Mutating a helical minibinder against a MarR family regulator

The starting design is a minibinder of 87 residues that lays its second and third helices against a MarR family winged helix-turn-helix transcriptional regulator from Micrococcales. All structures and outcomes here are computed, so each verdict reflects a prediction about the interface, with no affinity measured.

Target sequence: MDFNERAHRQWQAILPGKDVDSLLTTGRILRIASFLLATSEEIVGAHNLTRGEFDLLSAVRRSGKNCRATELSVLTKSSGAAITKRLDRLSAAGLVSRQVLPRDRRVVMVDLTDAGRELVDKLLPLVTVAEGKLLADFDEQEIKQFGEFLARLQAAVDPVQY

Starting binder sequence: MTREEAIREFRRRAARLYEEALRAPDPRAMFNIFDDNIDDLVTWLHSQGLSRADRLALKAEFYGPQLETQLGFFLKFGPEAFRRAAQ

On the binder's helix 2, D35 and D36 meet target S78 and S79. Binder D39 hydrogen bonds to target T50 and forms a salt bridge with R86, while binder D40 pairs with K85 and R89. On helix 3, binder L56, Y63 and L67 cover the target helix running from A33 to E42, and binder R55 and K59 form salt bridges with E42. Each new design is made from the best design so far and compared with it.

The first design changes D to G at position 35 and A to G at position 86, and predicted binding is weaker. Binder D35 rests against target S78, whereas glycine only grazes A82 and R86. Position 86 skims target K77 either way. Lost packing could be responsible, as could glycine's tendency to loosen helices, and the two mutations cannot be separated.

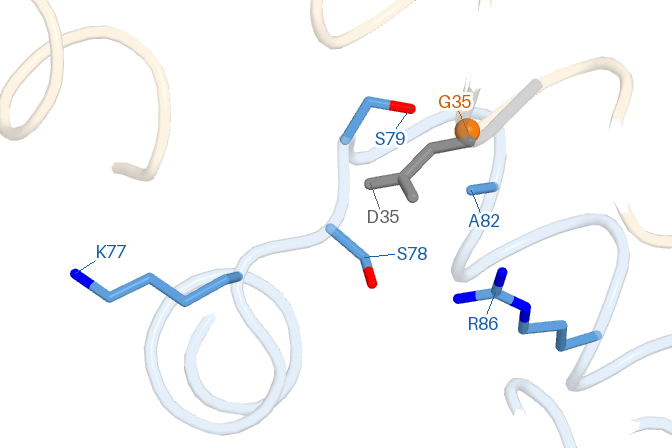
D to G at position 35 near target S78, S79, A82 and R86, with the old side chain gray, the new one orange and target residues blue. Dashes in these pictures mark polar contacts in a single prediction; the text counts only contacts that most of the models share.

Combining N to P at position 32 with Y to M at position 63 scores below the starting design. Proline gives up the contact that N32 makes with target S79 and may distort helix 2. Methionine still touches target S34 and L37, but loses the tyrosine's packing on A38 and E41 and its hydrogen bond to E41. Either change could be costly.

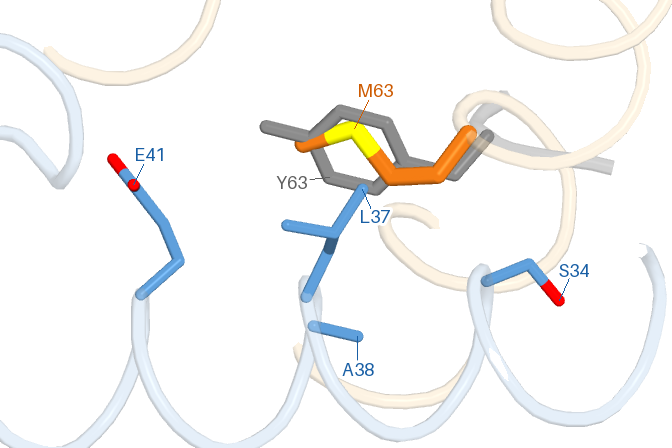
Y to M at position 63, with target S34, L37, A38 and E41.

P to W at position 79 is predicted to be tolerated. Neither residue keeps a steady contact with the target from this spot on helix 4, so the large ring apparently has nothing to grip.

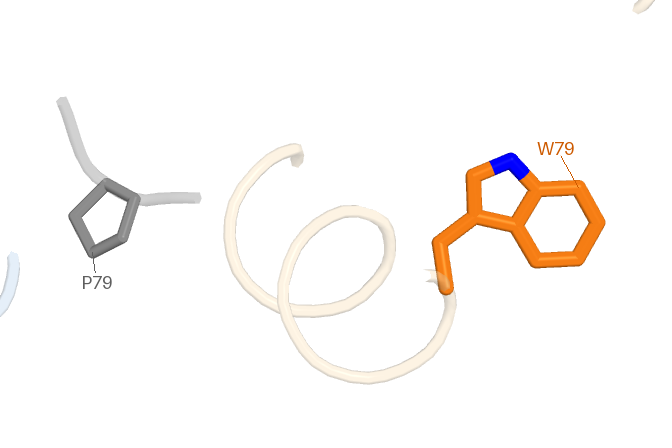
P to W at position 79, with the old binder overlaid on the new pose and no target residue near enough to draw.

With F to L at position 74, predicted binding is about the same. Both side chains lie against target V157, which suggests that this hydrophobic contact does not need an aromatic ring.

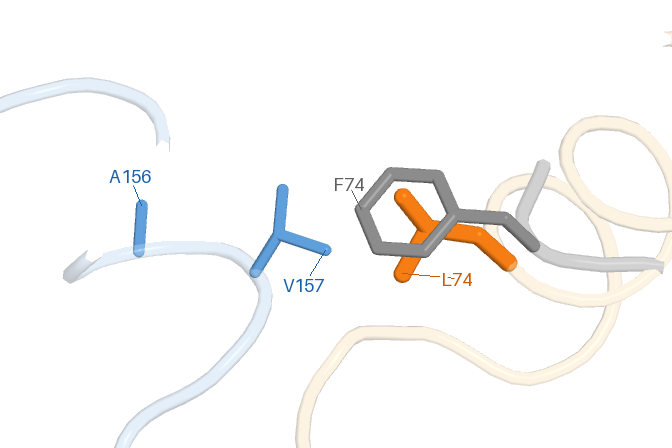
F to L at position 74, beside target A156 and V157.

D to E at position 39, together with R to K at position 55, scores far below the starting design. The complex cannot be modelled with confidence, so there are no new contacts to interpret. Both mutations preserve charge, but they alter the reach or shape of side chains that pair with the target, D39 with R86 and R55 with E42. Geometry may matter as much as charge, though it is unclear at which position.

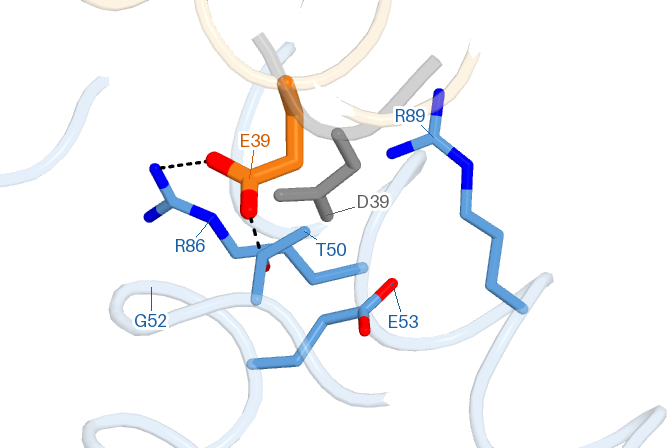
D to E at position 39, with target T50, E53, R86 and R89.

H to R at position 46 is predicted to be advantageous. Arginine keeps the histidine's packing on target G45 and adds a hydrogen bond to the backbone of L49, in the adjoining loop. Its length and hydrogen bond donors plausibly suit an exposed backbone carbonyl. Nearby, binder D39 gains a salt bridge with target R89 as binder T43 loses its hydrogen bond to that residue. This becomes the best design so far, and R46 is carried forward.

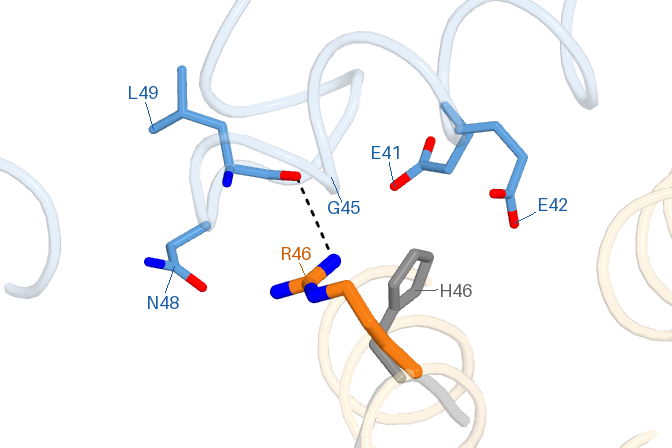
H to R at position 46, with target G45, N48 and L49.

Changing K to D at position 59 makes predicted binding much weaker. Lysine stretches across target A38, E41 and E42 and forms a salt bridge with E42, while aspartate reaches only A38. It also brings a negative charge near two glutamates, so lost packing and repulsion probably both contribute. A new salt bridge from binder R52 to target E42 does not make up the difference.

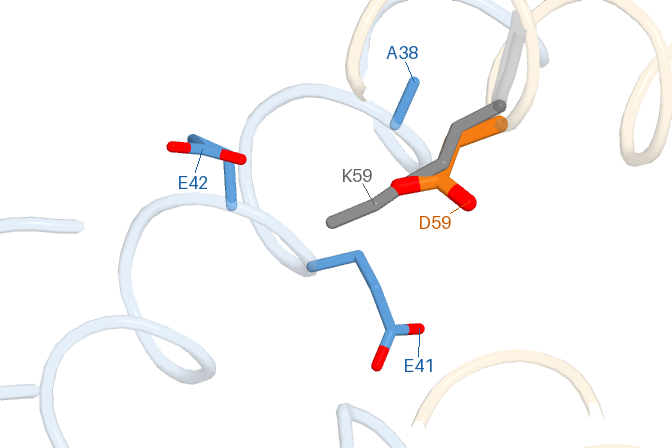
K to D at position 59, facing target A38, E41 and E42.

L to T at position 67, paired with A to V at position 86, scores level with the best design so far. Threonine leaves target A33, S34 and L37 for L30, and valine loses the alanine's faint touch on V74. Binder R28 and D35 pick up hydrogen bonds elsewhere, which may offset the lost packing. Neither mutation is kept.

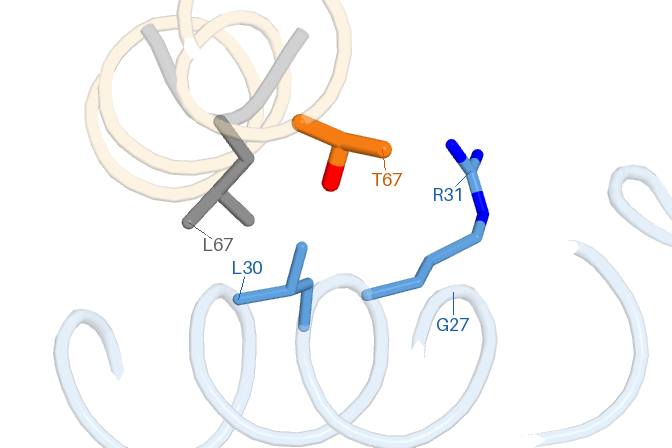
L to T at position 67 near target G27, L30 and R31, with the old binder overlaid on the new pose.

On its own, D to Y at position 39 is predicted to be severely damaging. Tyrosine touches target T50, E53 and R89 and hydrogen bonds to R89, but the aspartate's hydrogen bond to T50 and salt bridges with R86 and R89 disappear. Binder D35 and D36 also lose contacts with target S78 and S79. The site seems to favor a compact acid, even with the target's own E53 close by.

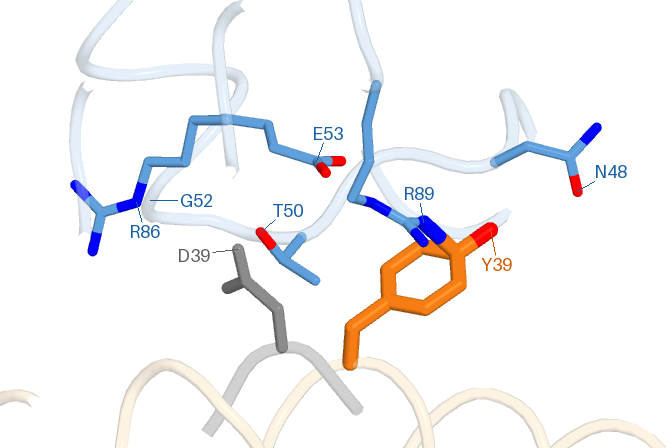
D to Y at position 39, among target T50, E53, R86 and R89.

Predicted binding is much weaker with D to H at position 39 and L to Y at position 56. Histidine hydrogen bonds to target E53 and R89 but forms no salt bridges, and the same contacts with S78 and S79 are lost. Tyrosine at 56 keeps target A38 and T39 while trading E42 for F35. The resemblance to the previous design points toward position 39, although position 56 may share the cost.

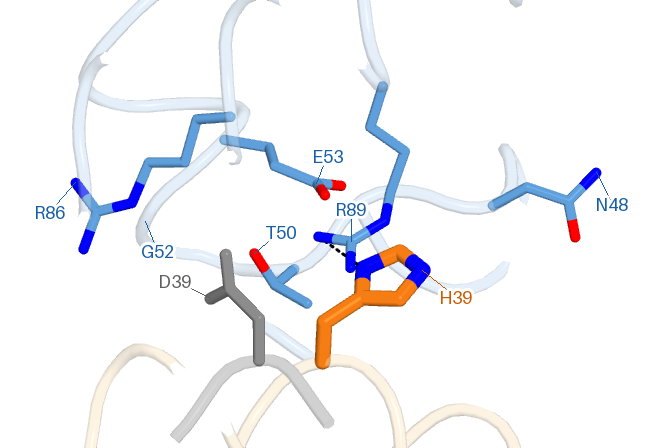
D to H at position 39, among target T50, E53, R86 and R89.

The design with K to S at position 59 and L to R at position 71 scores below the best design so far. Serine, like aspartate, reaches only target A38. Arginine barely meets target L30, where leucine packs, and binder F74 loses target V157. Both mutations give up packing, and either may explain the decline.

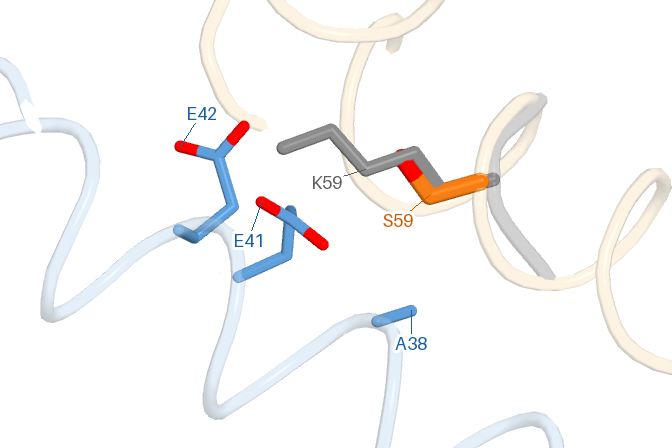
K to S at position 59, with target A38, E41 and E42.

R to L at position 83 leaves predicted binding essentially unchanged. Arginine only brushes target P159, while leucine settles against D158 and P159. Added contact with this loop near the end of the target chain brings no evident benefit.

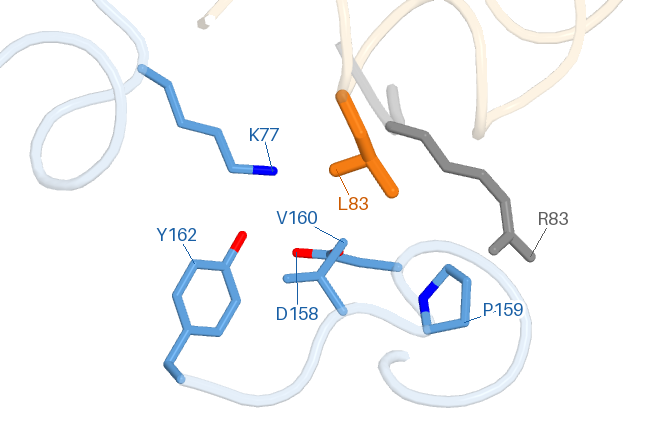
R to L at position 83, beside target D158, P159 and V160.

Together, D to W at position 35 and K to T at position 59 are predicted to be highly damaging. Tryptophan loses the aspartate's contacts with target S78, S79 and A82, leaving a backbone hydrogen bond to R86. Threonine touches target A38 and E41 but falls short of E42. Binder R46 also loses its bond to target L49. Excess bulk at 35 and insufficient reach at 59 are both plausible causes.

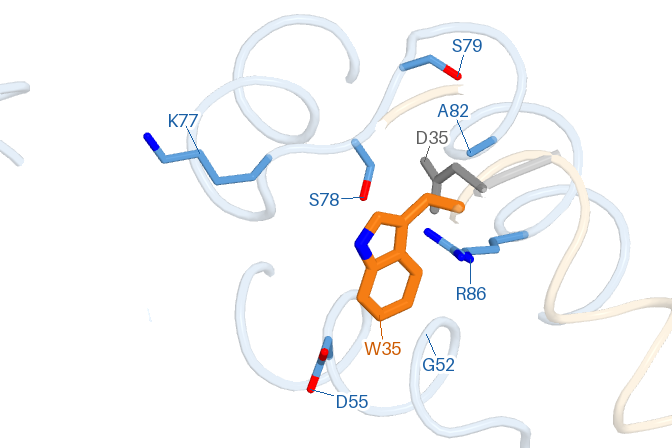
D to W at position 35, near target S78, S79, A82 and R86.

Q to L at position 87 is predicted to be neutral. The binder's terminal glutamine has no lasting contact, and leucine merely grazes target S73 and V74, probably too lightly to matter.

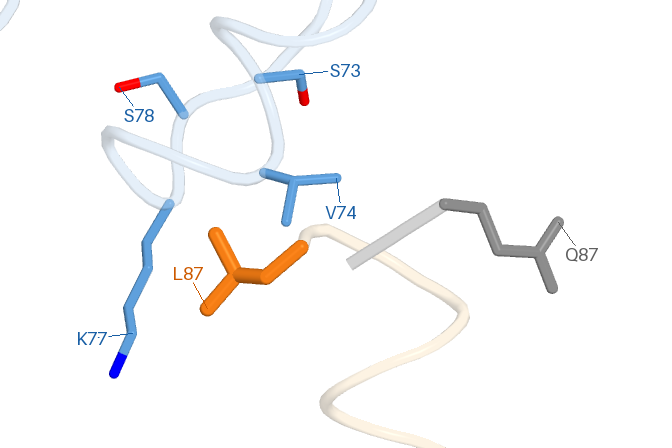
Q to L at position 87 near target S73 and V74, with the old binder overlaid on the new pose.

K to L at position 59, with A to R at position 85, scores about the same as the best design so far. Leucine cannot form a salt bridge, yet it covers target A38, E41 and E42 as lysine does. Position 85 stays clear of the target. This suggests that packing across all three residues matters more at 59 than positive charge. The mutations are not retained.

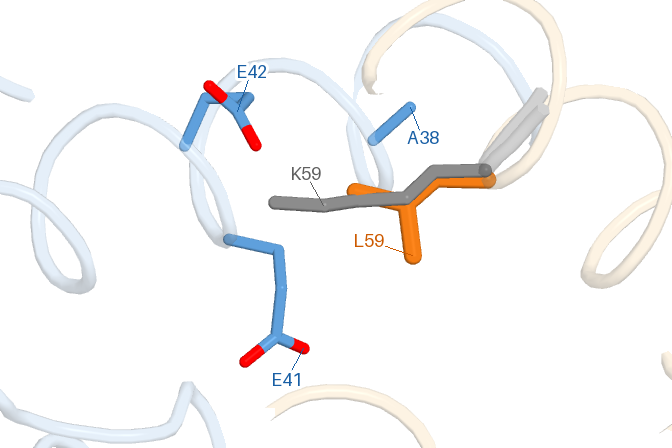
K to L at position 59, against target A38, E41 and E42.

With R to A at position 16 and Q to M at position 66, predicted binding is stronger. Position 16, on helix 1, has no steady target contact before or after, and methionine adds only a light touch on target L37. These contacts do little to explain the gain. Both mutations carry forward into the new best design so far.

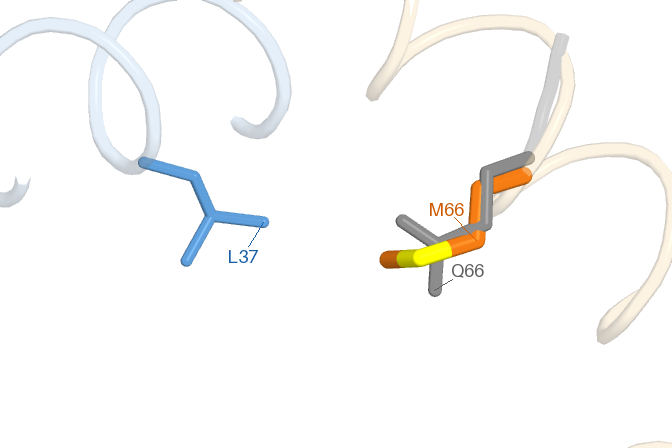
Q to M at position 66, near target L37.

K to L at position 59, now with A to V at position 60, scores above the best design so far. Leucine preserves the packing on target A38, E41 and E42 while giving up the lysine's salt bridges to both glutamates. Valine extends the alanine's contact with target F35 to S34, and binder Y63 gains a hydrogen bond to E41. Since leucine brings no gain in its earlier pairing, fuller packing by valine is a plausible cause, but valine is not tested alone. Both mutations are kept.

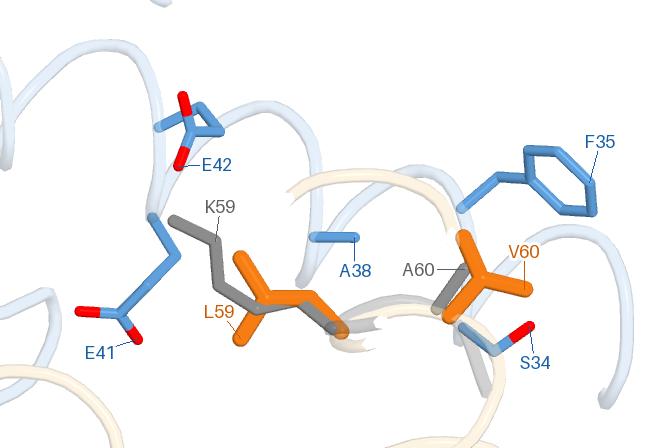
K to L at position 59 and A to V at position 60, with target S34, F35, A38, E41 and E42.

This design is the best overall, carrying A16, R46, L59, V60 and M66. It scores far above the starting design, and its interface is predicted with confidence.

Final binder sequence: MTREEAIREFRRRAAALYEEALRAPDPRAMFNIFDDNIDDLVTWLRSQGLSRADRLALLVEFYGPMLETQLGFFLKFGPEAFRRAAQ

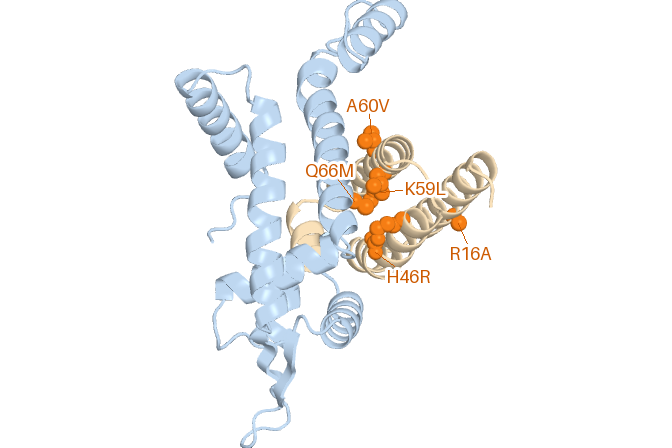
The final complex, with the target pale blue, the binder pale orange and side chains that differ from the start as orange spheres.

The predictions favor a binder that serves two different surfaces of this target. Toward the polar one, helix 2 presents aspartates: D35 and D36 at target S79, D40 at K85, and D39 at T50 and R86. Position 39 appears especially demanding, since every design that replaces its aspartate scores far lower. At position 46, arginine is favored for reaching the backbone of the target loop at L49.

Along the target helix from A33 to E42, the predictions favor close packing by binder L56, L59, V60 and Y63, with R55 pairing with target E42 and Y63 hydrogen bonding to E41. Position 59 accepts lysine or leucine, while designs with short polar or acidic residues there score lower. The results also caution against rings at 39 and, less directly, against glycine or tryptophan at 35 and proline at 32. Positions 74, 79, 83 and 87 tolerate the substitutions tried but offer no predicted gain.